# Mutating a nanobody against a type-4 uracil-DNA glycosylase

The target was a type-4 uracil-DNA glycosylase from Thermodesulfobacteriota.

Target sequence: MTLAEIGEEVVVCRACDLHKQRIYPVVGRGPEKVRLMIVGDWLSAGEEGGLPPGQLFGVEQDRMLARMLSAINLPVEEVFIGNVIKCAVPAIVQPQAVHVQSCVSYLRRQIVALAPEAILAMGMVAARVILEKSQPLSRLRGRFHDFEAAPGVRIPVLATYHPTYLLQNPEMKAATWADLQLLARQLGLIPQK

Starting nanobody, numbered sequentially along its chain: QVQLQESGGGLVQAGGSLRLSCAASGSISSDDVMTWYRQAPGKQREWVATMFAGDKAKYASSVEGRFTLSRDNAKNTVYLQMNSLKPEDTAVYYCNLRNFDDSYWGQGTQVTVSS

Computed backbone of the complex, before any changes:
């Protein structure tokens, strides 16, 4: 199954009741051949009620993510960015466990289709879903885990804090920087500028 | 706010050795990434070596086996030991220290390798 075929299913998805409040479907962004897949939770409209086009995590969140990629010298052309939840929702809507359970198969199929060298799970929702673990994010981050894409085929997964959390808790940037260094070494990246 | 001060450059004969130092004015974290670059006159700046967290080092192919990074956290200093120097190693050497938000550069130290 291709990324395009998965995207066509997402666009018309009615698998859970989030579609009734969906502003628009969010398939993810990136080429079909990537080194890294980055996974967040969902796209929420801001307090002003609008969503500028092209966002994946949010305006300020996407700017922070771009800085992270630049800091480890990873070209955006080598990254696919997506969320567990494929609906952009109003700010007042809080996706629940039942919505995650209904939506997660798209993410798993995207991981198989992309076959990235590594996955960066940003935030507790993404980490829990991909790793199938209930431990706090503070216990999951800081090391690689495995995602089994097929029998005997494993993709390394690194969990770290989500940009939304870092914007609210900047003291956690040091821990996330340590995580990004692990990711850079896994991918053989050399810091430049 | 961190300030970096490179030292240890100079004139050396081919085959000789130098040790460059990059001293930080404030505390550096073991998670900070330190990188050496060099720039010869009329050329683009090139990457030389990087010290990641956990004292993991990577080197450009042109210097691997000849140059060695080390770190002394008590002195807030990183070192570049340069052995078997060649005339093509002649350049200004810059150190860079990077964390999540910030990147700091030293002023550079001249290394000249005569044939």

All structures and outcomes described here came from computation, and none was measured.

## Candidate 1: N99F

With N99F, predicted binding deteriorated relative to the starting design. Asn99, in the binder's CDR3, had only grazed the target's Trp177. An aromatic ring might have extended that contact, but the mutant could not be placed reliably on the target, which left the cause unclear.

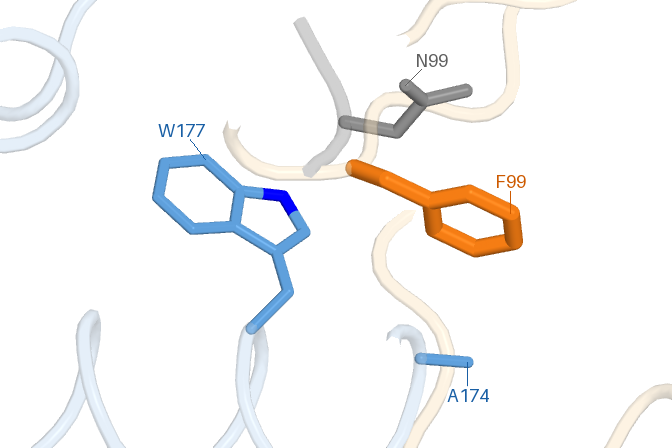
N99F near the target's Ala174 and Trp177, with the old side chain gray, the new one orange and target residues blue. Here and below, any dashes link polar atoms that lie close in one sampled model; some don't hold up in repeat predictions, and the text doesn't count them.

## Candidate 2: D101L

D101L was scored as a loss in predicted binding. Asp101 of CDR3 had rested against the target's Lys173 and formed a salt bridge with it. Leucine cannot pair with a positive charge, which may explain why no convincing complex emerged.

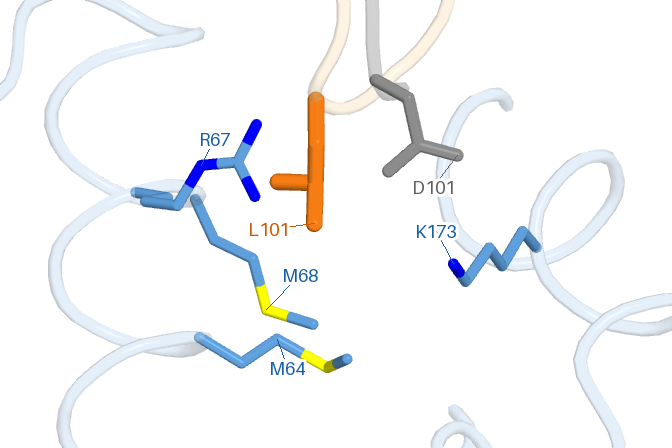
D101L with the target's Met64, Arg67, Met68 and Lys173.

## Candidate 3: A53W

After A53W, modelled binding moved downward. Ala53 of CDR2 had made a backbone hydrogen bond to the target's Gln181, and with tryptophan the binder's position became uncertain. A backbone held so close to a helix may leave little room for a bulky side chain.

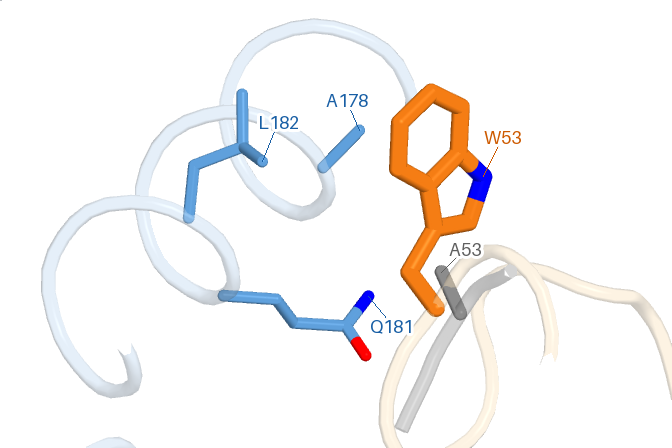
A53W with the target's Ala178, Gln181 and Leu182.

## Candidate 4: F100D

With F100D, predicted binding worsened. Phe100 of CDR3 had nestled among the target's Met64, Met68, Leu166, Lys173, Thr176 and Trp177, a largely nonpolar patch formed by helices. The mutant had no dependable placement, plausibly because aspartate removed the ring and brought a charge that is costly to bury.

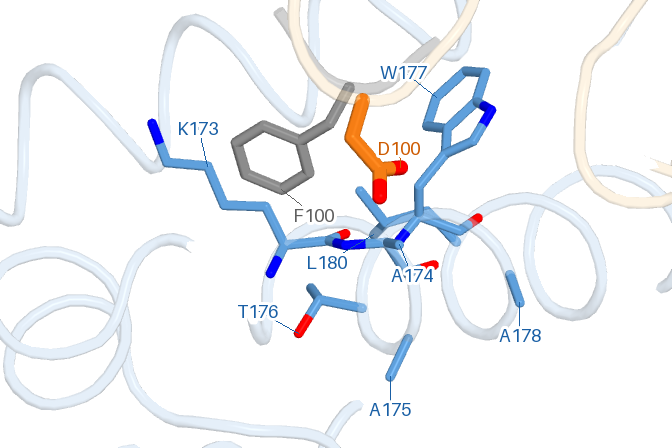
F100D laid onto the earlier design's pose, with the target's Lys173, Ala174, Thr176, Trp177 and Leu180.

## Candidate 5: R98K

The computed verdict on R98K was a loss. Arg98 of CDR3 had lain against the target's Ala71 and Trp177, with a backbone hydrogen bond to the latter. Lysine kept the charge but gave no trustworthy complex, suggesting that arginine's reach or flat guanidinium group mattered.

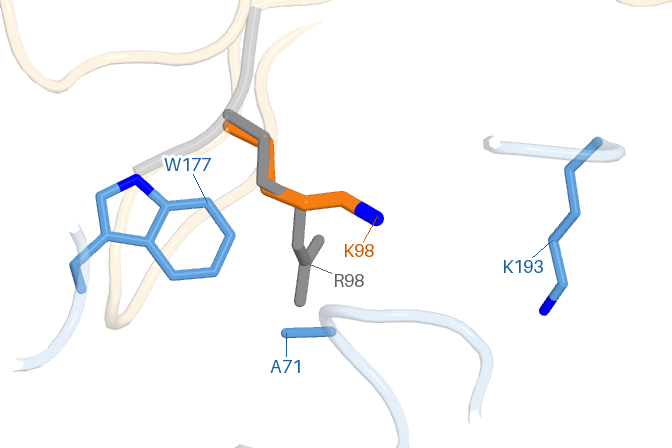
R98K with the target's Ala71, Trp177 and Lys193.

## Candidate 6: F100V

Modelled binding fell after F100V. Valine kept this CDR3 position hydrophobic, yet the model could not settle on a binding mode. Together with the aspartate result, this suggested that spanning the patch from the target's Met64 to Trp177 took a large nonpolar side chain.

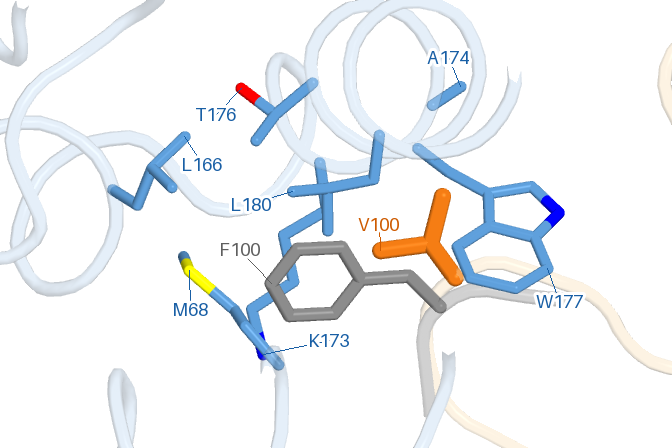
F100V laid onto the earlier design's pose, with the target's Met68, Leu166, Lys173, Thr176 and Trp177.

## Candidate 7: F52L

With F52L, predicted binding deteriorated. Phe52 of CDR2 had leaned on the target's helical Arg185 and on Pro191 in the following loop. The leucine mutant's placement was unreliable, so this background may have depended on the ring's broader contact. The starting sequence remained the working design.

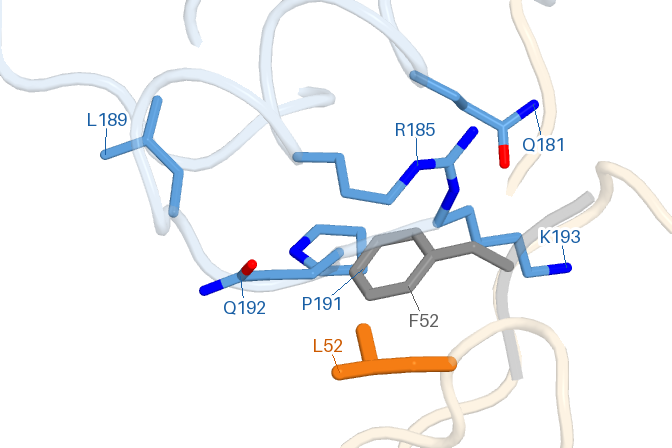
F52L with the target's Gln181, Arg185, Leu189 and Pro191.

## Candidate 8: D31S

D31S was scored as a gain in predicted binding, and the mutant became the working design. Asp31 of CDR1 had hydrogen-bonded through its backbone to the target's Trp177 and Gln181, and serine did the same. The contacts therefore did not explain the gain, although a small neutral side chain may cost less than a charged one to hold against this helix.

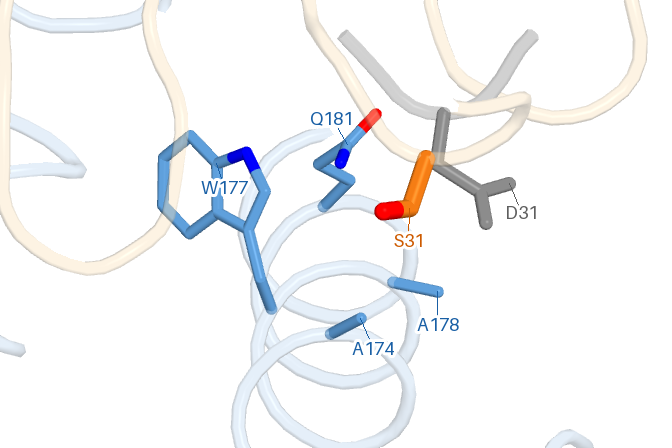
D31S with the target's Ala174, Trp177, Ala178 and Gln181.

## Candidate 9: F52Y

After F52Y, modelled binding slipped below that of the working design. Phe52 of CDR2 now lay against the target's Gln181 and Arg185, whereas tyrosine touched Arg185 and Pro191. The added hydroxyl found no hydrogen-bond partner on the target, so it may have shifted the ring without compensation.

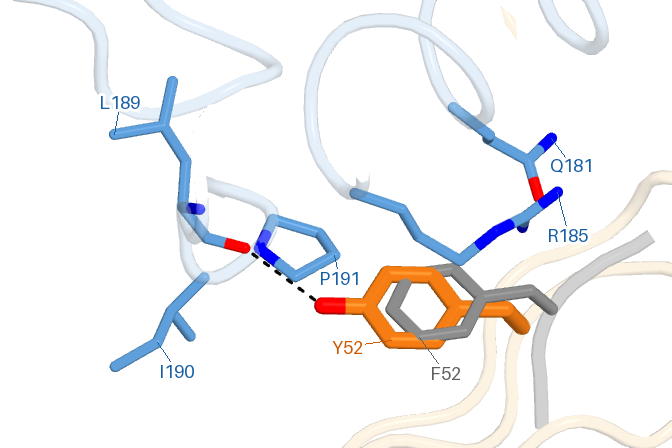
F52Y with the target's Gln181, Arg185, Ile190 and Pro191.

## Candidate 10: N99K

With N99K, predicted binding deteriorated sharply. Asn99 still only brushed the target's Trp177, yet lysine left the complex poorly defined, as phenylalanine had. So faint a contact could not account for either loss. Asparagine may instead have helped shape CDR3 between Arg98 and Phe100.

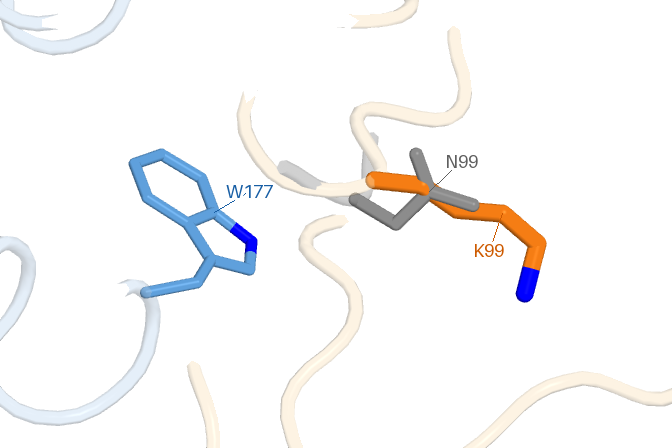
N99K beside the target's Trp177.

## Candidate 11: K56I

The computed verdict on K56I was a large gain, and the mutation joined D31S in the working design. Lys56 of CDR2 had touched the target's Arg185 at the start but by now had no consistent contact. Isoleucine settled against that arginine, probably benefiting from its hydrocarbon stretch while removing a nearby like charge. Elsewhere, the binder's Asp101 gained packing against the target's Lys173, and its Thr50 lost contact with Pro191.

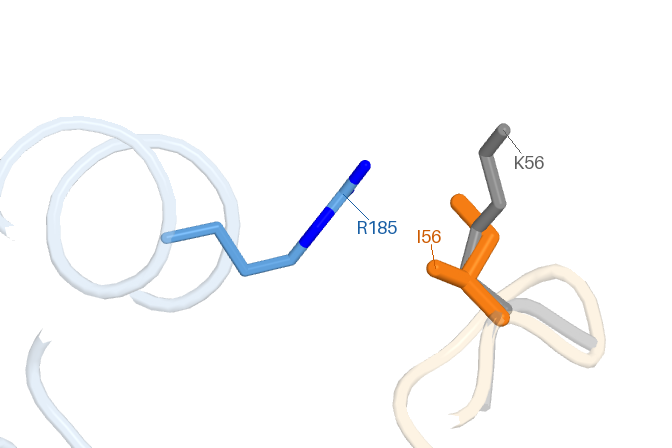
K56I beside the target's Arg185.

## Candidate 12: S103L

Modelled binding moved downward after S103L. Ser103 of CDR3 had sat against the target's terminal Lys193, which leucine scarcely reached. The larger side chain apparently added hydrophobic surface without finding anywhere to bury it.

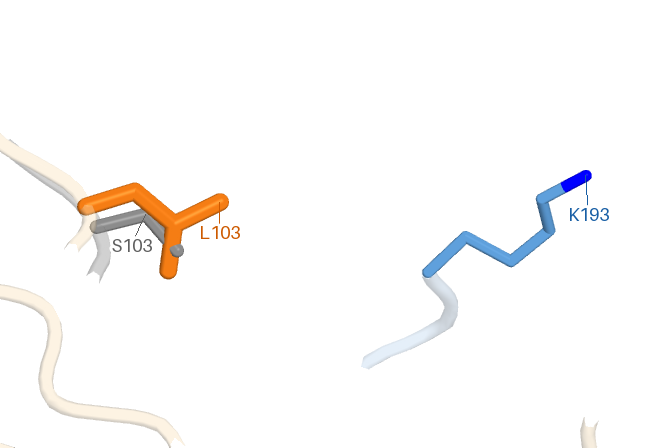
S103L beside the target's Lys193.

## Candidate 13: F52L

With F52L, now alongside Ser31 and Ile56, predicted binding improved, and the mutation was carried forward. Phe52 had touched the target's Gln181, Arg185, Ile190 and Pro191, while leucine retained only Pro191. However, the binder's Ser31 gained a hydrogen bond to the backbone of Ala174, and its framework Tyr37 gained one to the backbone of Gln192. Framework Trp47 also reached the target's Lys193, although Arg98 left Ala71.

The smaller side chain may have let the binder settle differently once Ile56 covered Arg185. The same mutation had been a loss in candidate 7, so its predicted effect depended on the surrounding sequence.

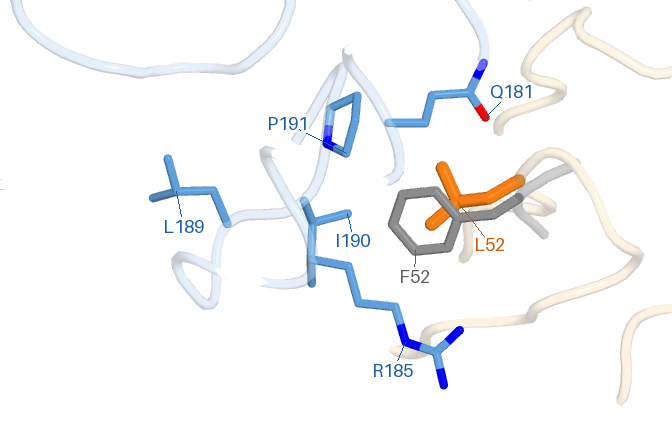
F52L with the target's Gln181, Arg185, Leu189, Ile190 and Pro191.

## Candidate 14: S31D

S31D was scored as a large loss in predicted binding. Besides its backbone bonds to the target's Trp177 and Gln181, Ser31 of CDR1 now touched Ala178 and hydrogen-bonded to the backbone of Ala174. Restoring aspartate gave no credible complex, though the starting design had accommodated it. A carboxylate cannot normally donate a hydrogen bond to a backbone carbonyl, and it may have suited the closer fit poorly.

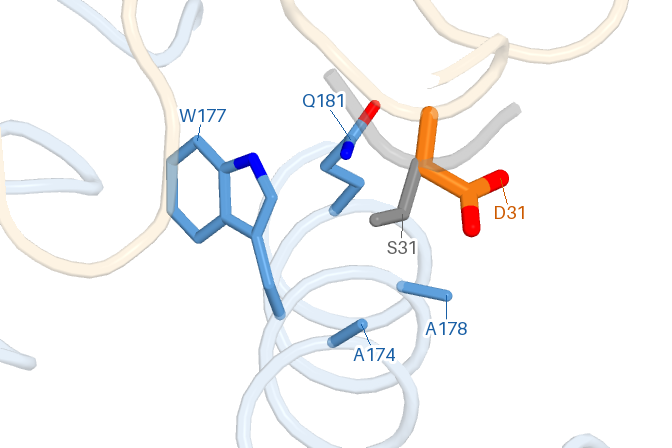
S31D with the target's Ala174, Trp177, Ala178 and Gln181.

## Candidate 15: T35Y

After T35Y, modelled binding dropped steeply. Thr35, at the end of CDR1, had made only glancing contact with the target's Gln192. With tyrosine the binder could not be positioned with confidence, perhaps because the ring crowded the target's loop or neighboring binder residues.

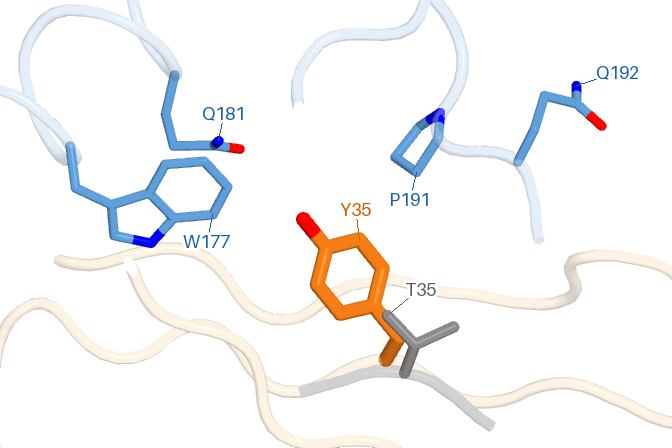
T35Y with the target's Trp177, Gln181, Pro191 and Gln192.

## Candidate 16: S31G

With S31G, predicted binding became much worse, and no reliable complex was found. Glycine removed the side chain available for the contacts with the target's Ala174 and Ala178, and may also have loosened CDR1. Serine's advantage over aspartate therefore seemed to involve more than being small and uncharged.

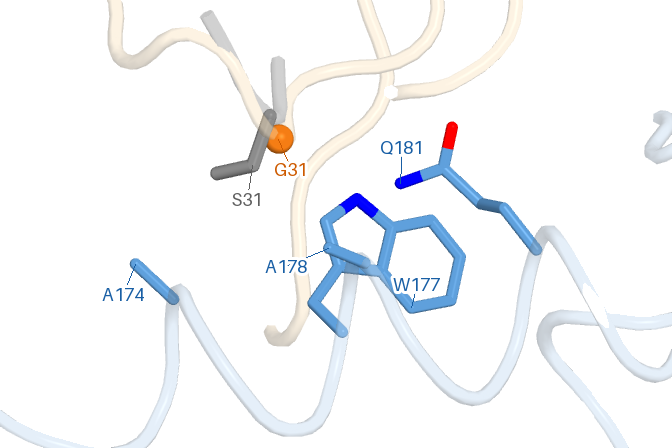
S31G with the target's Ala174, Trp177, Ala178 and Gln181.

## Candidate 17: R98K

The computed verdict on R98K in the current working design was a large loss. Lysine preserved Arg98's packing and backbone hydrogen bond with the target's Trp177. It gave up Gln192, however, and instead touched Ala71 and hydrogen-bonded to its backbone.

The binder's Tyr37 and Asn96 lost their hydrogen bonds to Gln192, and Trp47 lost Lys193. New contacts from Thr50 to the target's Ile190 and from Ser103 to Lys193 apparently did not compensate. As in candidate 5, charge alone did not replace arginine, whose shape may here have helped hold the target's terminal loop.

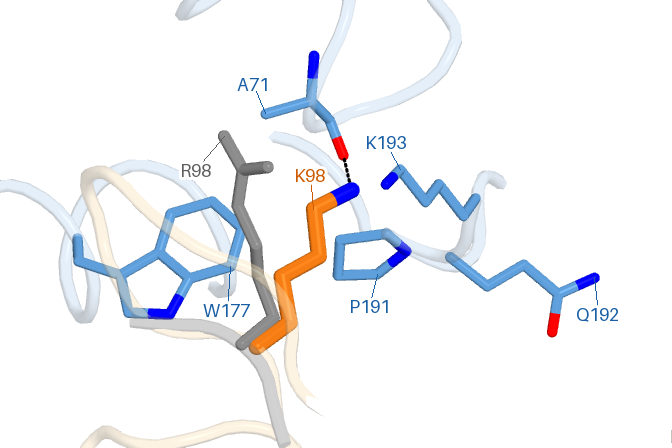
R98K with the target's Ala71, Trp177, Pro191, Gln192 and Lys193.

## Candidate 18: A53L

Modelled binding declined after A53L. Leucine kept this CDR2 position's backbone hydrogen bond to the target's Gln181 and added packing against Ala178, Gln181 and Leu182. The binder's Thr50 also reached Ile190, while Arg98 and Trp105 reached Lys193.

Yet the binder's Tyr37 and Asn96 again lost their bonds to Gln192, and Trp47 lost Lys193. As with tryptophan, extra bulk here may have disturbed the wider fit.

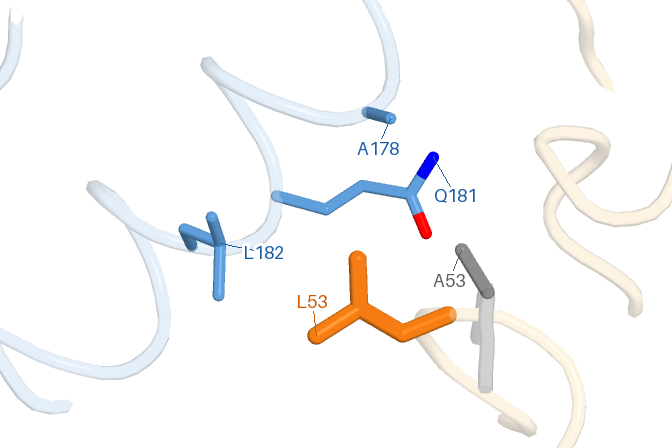
A53L with the target's Ala178, Gln181 and Leu182.

## The resulting design

The best design overall was candidate 13, carrying D31S, F52L and K56I. It had a confidently modelled interface and was predicted to bind far better than the starting nanobody.

Final sequence: QVQLQESGGGLVQAGGSLRLSCAASGSISSSDVMTWYRQAPGKQREWVATMLAGDIAKYASSVEGRFTLSRDNAKNTVYLQMNSLKPEDTAVYYCNLRNFDDSYWGQGTQVTVSS

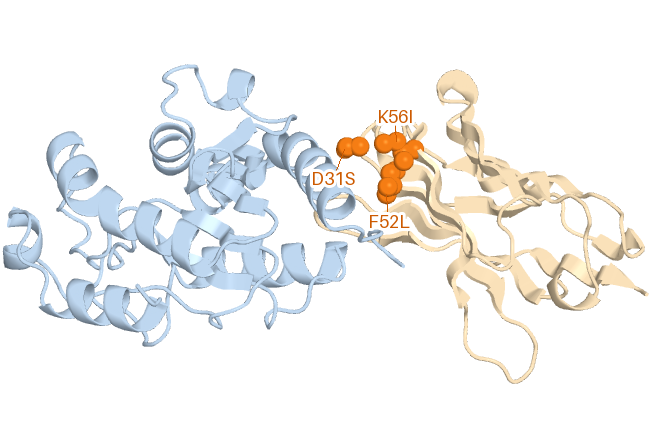
The final complex, with the target pale blue, the binder pale orange and side chains that differ from the start as orange spheres.

## What the target wants from a binder

On the target's helices, the predictions favored a large hydrophobic side chain, the binder's Phe100, in the patch around Met64, Met68, Leu166 and Trp177. Beside it they favored an acid, Asp101, paired with Lys173. The binder's Arg98 and Val33 covered Trp177, and arginine was preferred to lysine at 98 in both backgrounds tried.

Where the binder's backbone hydrogen-bonded to Trp177 and Gln181, small residues fared best: serine at 31, whose hydroxyl could reach Ala174, and alanine at 53. The target's Arg185 was better matched by nonpolar Ile56 than by lysine. Leucine at 52, against Pro191, was favored only after Ser31 and Ile56 were in place.

At the target's terminal loop, the favored design kept hydrogen bonds from Tyr37 and Asn96 to Gln192, with Trp47 against Ile190 and Lys193. Mutants that exchanged the Gln192 bonds for other contacts were predicted to bind worse.

The predictions argued against shrinking Phe100, removing the charge at 101, placing aspartate or glycine at 31, and adding bulk at binder positions 35, 53, 99 or 103. A faint contact with the target was not a sign of room for a larger side chain.